Nanobody design against a Vibrio TusB/DsrH protein

The target is a putative sulphur relay protein, TusB/DsrH, from Vibrio.

Target sequence: MLHIIKTQSAIADAMSYVSDNDAILLVEDAVYVSNTEHSGFTHLSKSISQCYVLEADLNARGVVGFVNSNIQVVDFLGWVALTEQYQQSMTWE

Starting nanobody, numbered sequentially along the chain: ELQLVESGGGLVQAGGSLTVSCAASGRTISTLTVGWSRQAPGKERELVAVIFSNGGTDYADTVKGRFTISRDNAKNTLYLQMNSLKPEDTAMYYCAALVLGDNARSYWGQGTQVTVSG

Predicted complex (target, then binder):
Amino acid sequence: MLHIIKTQSAIADAMSYVSDNDAILLVEDAVYVSNTEHSGFTHLSKSISQCYVLEADLNARGVVGFVNSNIQVVDFLGWVALTEQYQQSMTWE
Amino acid sequence: ELQLVESGGGLVQAGGSLTVSCAASGRTISTLTVGWSRQAPGKERELVAVIFSNGGTDYADTVKGRFTISRDNAKNTLYLQMNSLKPEDTAMYYCAALVLGDNARSYWGQGTQVTVSG
Repeated sequence: MLHIIKTQSAIADAMSYVSDNDAILLVEDAVYVSNTEHSGFTHLSKSISQCYVLEADLNARGVVGFVNSNIQVVDFLGWVALTEQYQQSMTWE
Repeated sequence: ELQLVESGGGLVQAGGSLTVSCAASGRTISTLTVGWSRQAPGKERELVAVIFSNGGTDYADTVKGRFTISRDNAKNTLYLQMNSLKPEDTAMYYCAALVLGDNARSYWGQGTQVTVSG
């Protein structure tokens, strides 16, 4: 399953439903949580290899340089590819 | 179901301009994330331009300052204005839309060929 997370406040709830075969995509304000120093980052740490973050939303917020190096940065085509790889998805906000 | 149909491709001389269109039907695109990609023979598909659902835009570095993405909500149509065209812009240009909700889905058009000579 692909979990698309749009807000910082939705991270904890969304991550409680993530399994080993799932992917997590951070978009909009959720991109702030990709920083290791963010208080919500610990929710991601066990699933870090499954985490993706949208480059355009990082750039819009000026935080691209702060993304944890184990999180995969993707563009719009990468987002489309994730929706094609996973037959089911859920949006959290 | 959302359908996307590209048009407006053709042959143009280097330094010229061209606009390609993507007509959407079955669903409005005004609140969707929609974009253009391109694929040249033997190359990977690459992002050209995108309009996000919040109205923000993004461009590939190779087209910044030359290409402009826009959307006409009344016509339910996405546009790509291409200026200062180069032979390396020669590709099949595809429109894509991303629909979110309980199950996110992507939609693609069939593409329109742009060929830049010179």

All structures and binding effects here are computed predictions, not measurements.

The first round makes D58S/L98N in the nanobody. D58, in CDR2, sits near the like-charged target E55, while L98, in CDR3, rests against target F76, W79 and T83. The prediction is strongly unfavorable, and no reliable pose emerges. Putting a polar amide on an aromatic patch probably costs more than removing the repulsion could repay.

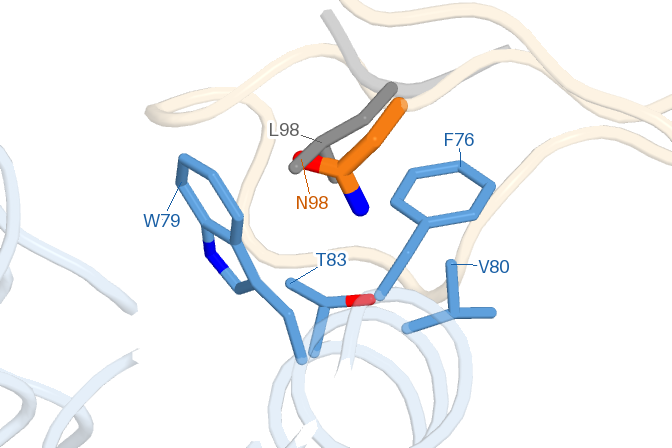
L98N overlaid on the earlier pose, with the old side chain gray, the new one orange, and target F76, W79, V80 and T83 blue. Each close-up shows one of several predicted models, with close polar atoms joined by dashes; some don't hold up in repeat predictions, and the text doesn't count them.

Again from the starting design, V50K/D58Q changes two CDR2 residues: the valine lying against target F76 and the aspartate near target E55. The variant is predicted to associate far less readily. It cannot be placed with confidence, plausibly because lysine brings a charge onto the phenylalanine's greasy surface.

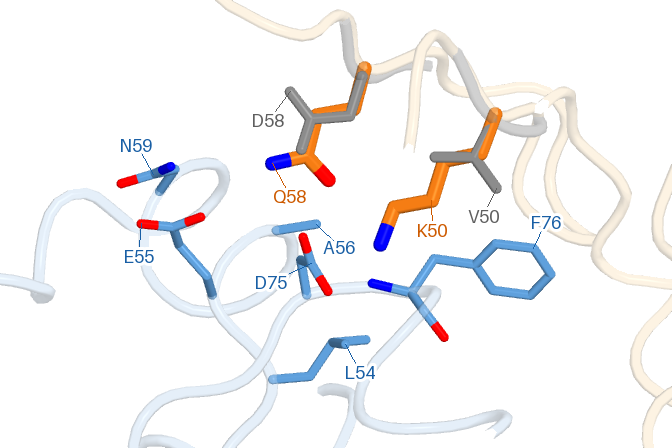
V50K/D58Q overlaid on the earlier pose, with target L54, E55, A56, N59, D75 and F76.

D58Y/S106G changes the same aspartate along with a CDR3 serine that touches target V80 and hydrogen-bonds to T83. The pair is computed to be unfavorable for binding. Y58 finds no steady partner, G106 bonds to T83 only through its backbone, and binder F52 and L98 lose some packing. Glycine may loosen the loop.

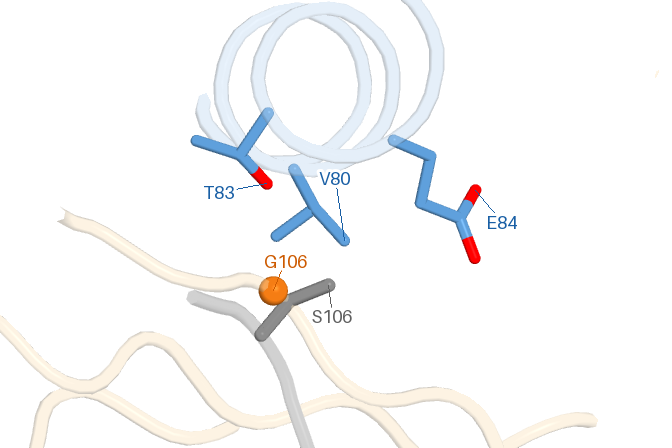
S106G beside target V80, T83 and E84.

D58S/D102Y removes two acids, the one near target E55 and a CDR3 aspartate that grazes target S89 and M90. This greatly destabilizes the modelled complex. No dependable pose remains, and the old contacts do not explain why.

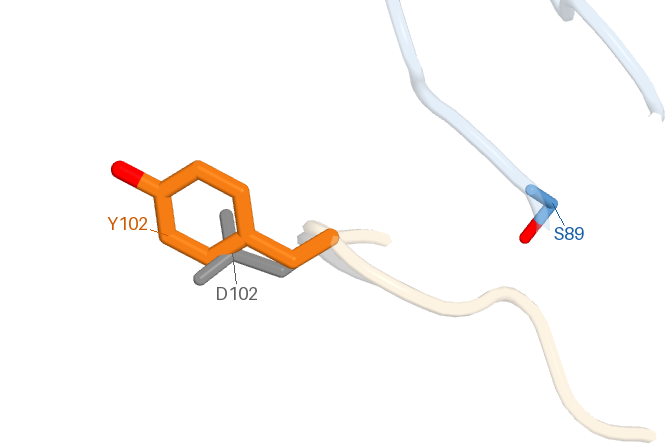
D102Y beside target S89.

L32D/N54D adds acids in CDR1 and CDR2, replacing residues that have no consistent contact with the target. The prediction is strongly favorable, and this becomes the best design so far. D32 still has no steady partner, and D54 lies near the like-charged target D57. The contacts do not explain the gain, and neither mutation can be credited alone.

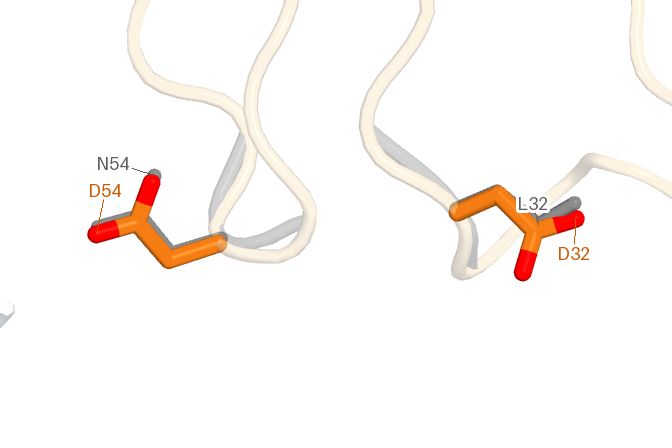
L32D/N54D, with no target residue near enough to draw.

On that background comes F52L/N103T. F52, in CDR2, lies against target L54, A56 and W79, while N103, in CDR3, touches target Q88 and hydrogen-bonds to Q87 and S89. The variant is expected to associate more readily and is carried forward. L52 settles on target A56 and D57, and T103 bonds to the backbone and side chain of S89. Binder T33 reaches W79 as L100 leaves it, and binder D58 gains a hydrogen bond to target N59. The smaller leucine may let its neighbors seat better, and threonine may suit the target's strand, but their effects cannot be separated.

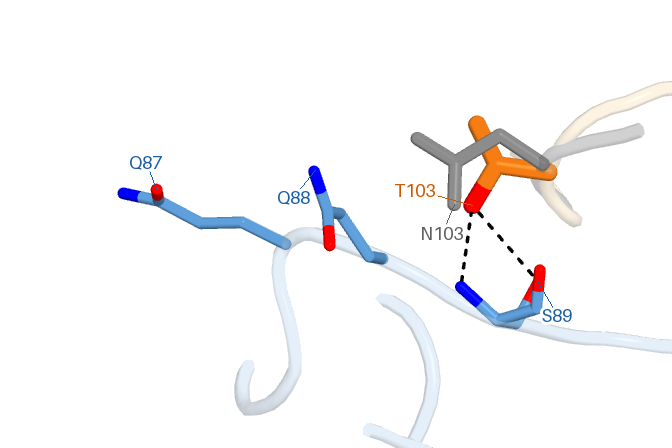
N103T beside target Q87, Q88 and S89.

L52G/T103N strips away the leucine on target A56 and D57 and returns the threonine bonded to target S89 to asparagine. This is predicted to be very unfavorable for binding. G52 makes no steady contact, and N103 keeps only the bond to the S89 backbone. Binder D54 gains a salt bridge to target R61, but binder S106 and W108 lose their bonds to target E84. Position 52 probably needs a side chain to support the fit.

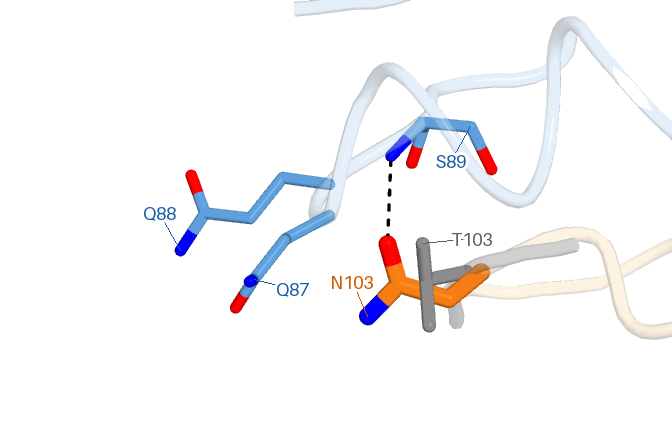
T103N beside target Q87, Q88 and S89.

V50Y/D54Q enlarges the valine on target F76 and neutralizes the acid near target D57. It destabilizes the predicted complex. Y50 keeps F76 and bonds to the target A56 backbone, and Q54 bonds to target E28, yet binder T103 loses its hydrogen bonds to target S89. The gains in CDR2 seem to come at the expense of CDR3.

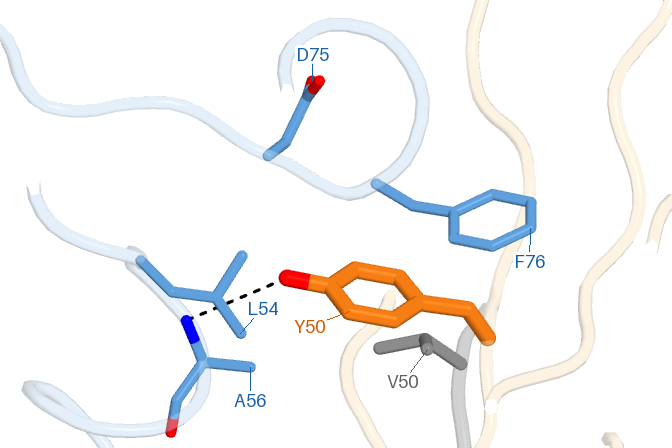
V50Y among target L54, A56, D75 and F76.

G35K/L98P changes a CDR1 glycine that just brushes target F76 and the leucine now covering target F76, W79, V80 and T83. The computed effect is strongly unfavorable, with no convincing pose. Lysine may not fit beside F76, and proline could both distort CDR3 and uncover the patch.

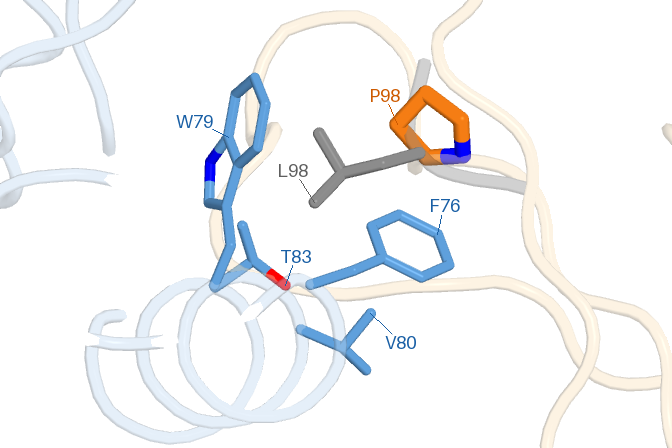
L98P overlaid on the earlier pose, with target F76, W79, V80 and T83.

G35I/S106K replaces the same glycine and the serine that touches target V80 and now bonds to E84. The variant is predicted to associate much less readily. Its placement is uncertain. Although lysine could in principle pair with E84, both positions may be too cramped for large side chains.

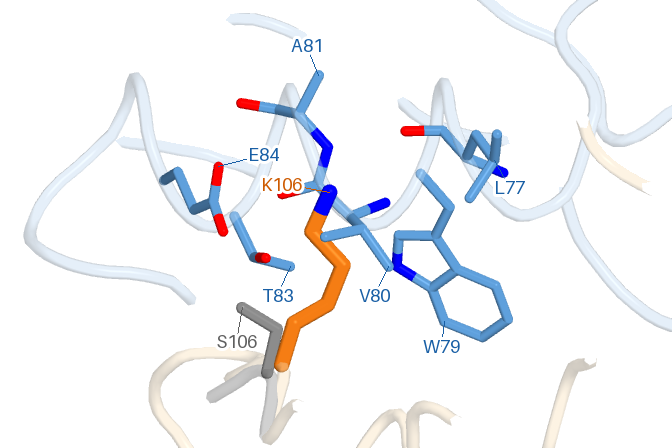
S106K overlaid on the earlier pose, with target L77, W79, V80, A81, T83 and E84.

A96F/D102L alters CDR3 at the alanine against target F76 and the aspartate skimming target S89. It is modelled as very unfavorable for binding. F96 lies on target L77 and V80 instead of F76, and the L102 backbone bonds to target T91, while binder T33 and L52 lose target W79 and A56, respectively. The ring may be too large for the alanine's place.

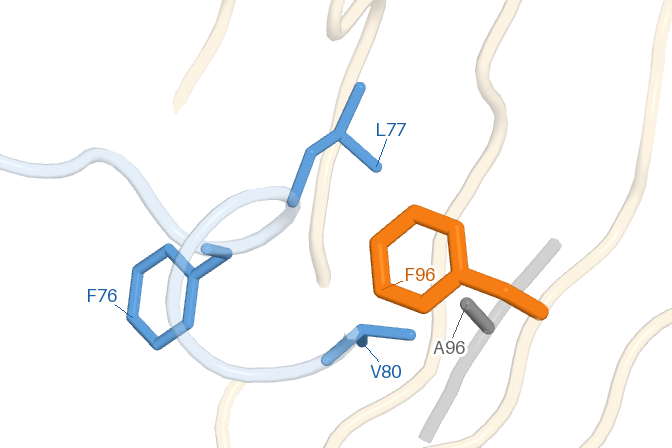
A96F beside target F76, L77 and V80.

V50I/A96D changes two residues that both meet target F76. It sharply destabilizes the computed complex. Both still touch F76, and I50 adds target A56, but binder framework residue W108 loses target L77 and E84. The likelier culprit is the aspartate, since a carboxylate is costly to bury against a nonpolar ring.

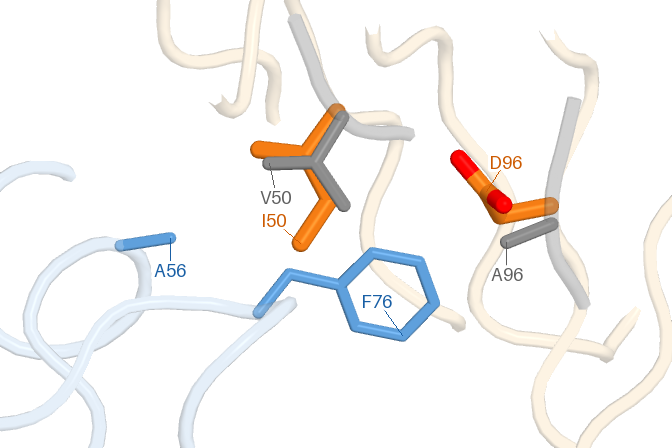
V50I/A96D beside target A56 and F76.

T103I/A104R replaces CDR3 neighbors that hydrogen-bond to target S89, the alanine through its backbone. The prediction is strongly unfavorable, and no trustworthy pose results. Isoleucine lacks threonine's hydroxyl and arginine adds considerable bulk, so either could pry the loop off the strand.

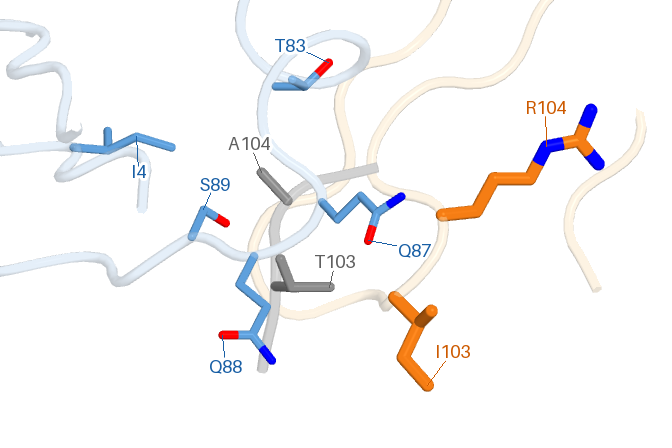
T103I/A104R overlaid on the earlier pose, with target I4, T83, Q87, Q88 and S89.

L52Y/L98W puts aromatics in place of the leucines on target A56 and D57 and on the target helix from F76 to T83. The variant is expected to associate far less readily. Without a reliable pose the cause is uncertain, but rigid rings may overfill spaces that leucine fits.

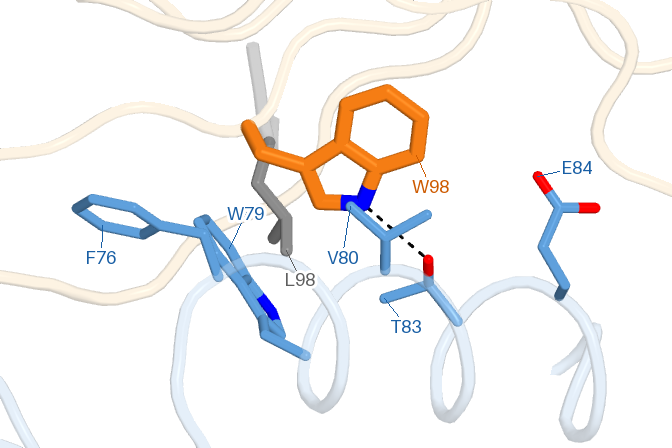
L98W with target F76, W79, V80, T83 and E84.

D102R/T103G reverses a charge at the fringe of target S89 and removes the threonine side chain bonded to that serine. The pair is predicted to be unfavorable for binding. Both new residues only graze the target, although binder L100 regains target W79. The lost hydrogen bonds are a reasonable explanation.

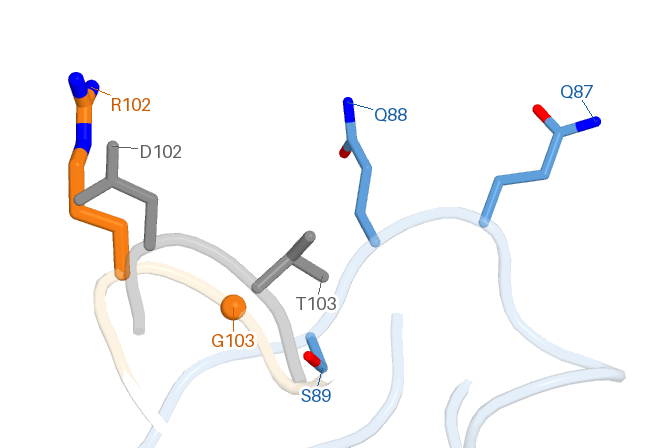
D102R/T103G beside target Q87, Q88 and S89.

L98F/T103Q changes the leucine on the target helix and the threonine on target S89. It greatly destabilizes the modelled complex. The pose shifts: F98 holds target W79 and V80 but not F76 or T83, Q103 merely skims the strand, and binder framework residues S37 and L47 lose packing. Both replacements may be too large for the earlier fit.

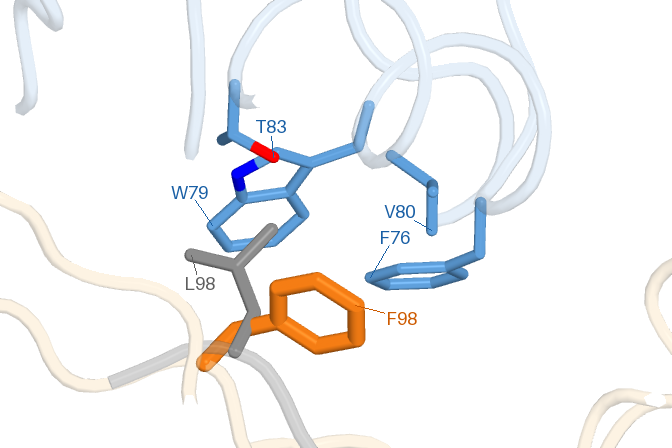
L98F beside target F76, W79, V80 and T83.

L52N/T103I makes the leucine on target A56 and D57 polar and the threonine on target S89 nonpolar. The computed effect is strongly unfavorable. Both new residues make only glancing contact, and binder W108 loses its bond to target E84, though binder D54 pairs with target R61. Each site appears to lose the chemistry it prefers.

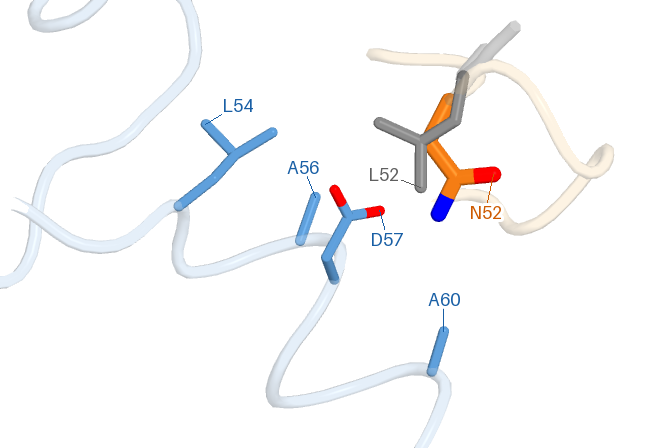
L52N among target L54, A56, D57 and A60.

L52F/D58N restores phenylalanine in place of that leucine and neutralizes D58, which sits near target E55, touches A56 and bonds to N59. The variant is predicted to associate much less readily. F52 holds only A56, N58 loses the N59 bond, and binder T33 leaves target W79. The aspartate's contacts may be worth more than its repulsion costs, though the bulkier ring could also be responsible.

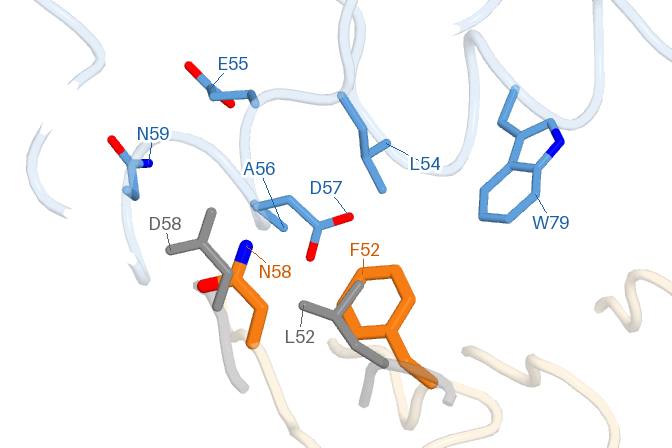
L52F/D58N with target L54, E55, A56, D57, N59 and W79.

The best design overall comes from round six. It carries L32D/F52L/N54D/N103T and is predicted to bind far better than the start, with a confidently modelled interface.

Final sequence: ELQLVESGGGLVQAGGSLTVSCAASGRTISTDTVGWSRQAPGKERELVAVILSDGGTDYADTVKGRFTISRDNAKNTLYLQMNSLKPEDTAMYYCAALVLGDTARSYWGQGTQVTVSG

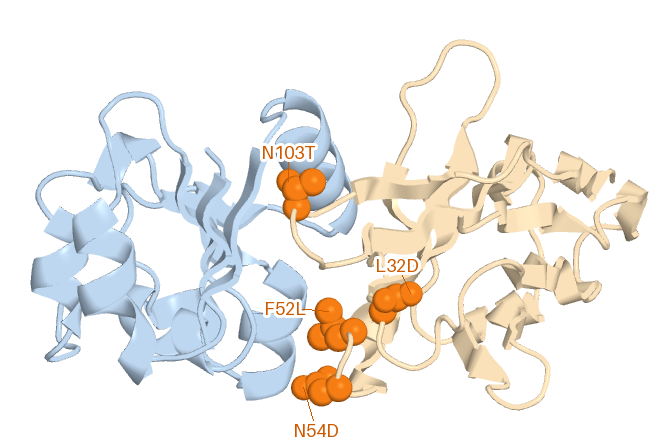
The whole final complex, with the target pale blue, the binder pale orange and the L32D/F52L/N54D/N103T side chains as orange spheres.

The predictions favor a close, largely nonpolar cover over target F76, L77, W79 and V80, supplied by binder T33, S37, L47, V50, A96, L98 and W108. They prefer leucine at binder positions 52 and 98, valine at 50, and small residues at 35, 96, 104 and 106. Hydrogen bonds secure the rim: binder T103 and the A104 backbone to target S89, S106 and W108 to target E84, S53 to target E28, and D58 to target N59. Binder D32 and D54 are favored together, for reasons the contacts leave open.

Because the mutations come in pairs, these single-position preferences remain inferences. The predictions argue against charges or larger rings on the hydrophobic patch, against giving up the bonds to target S89, and against removing an acid merely because a target acid lies nearby.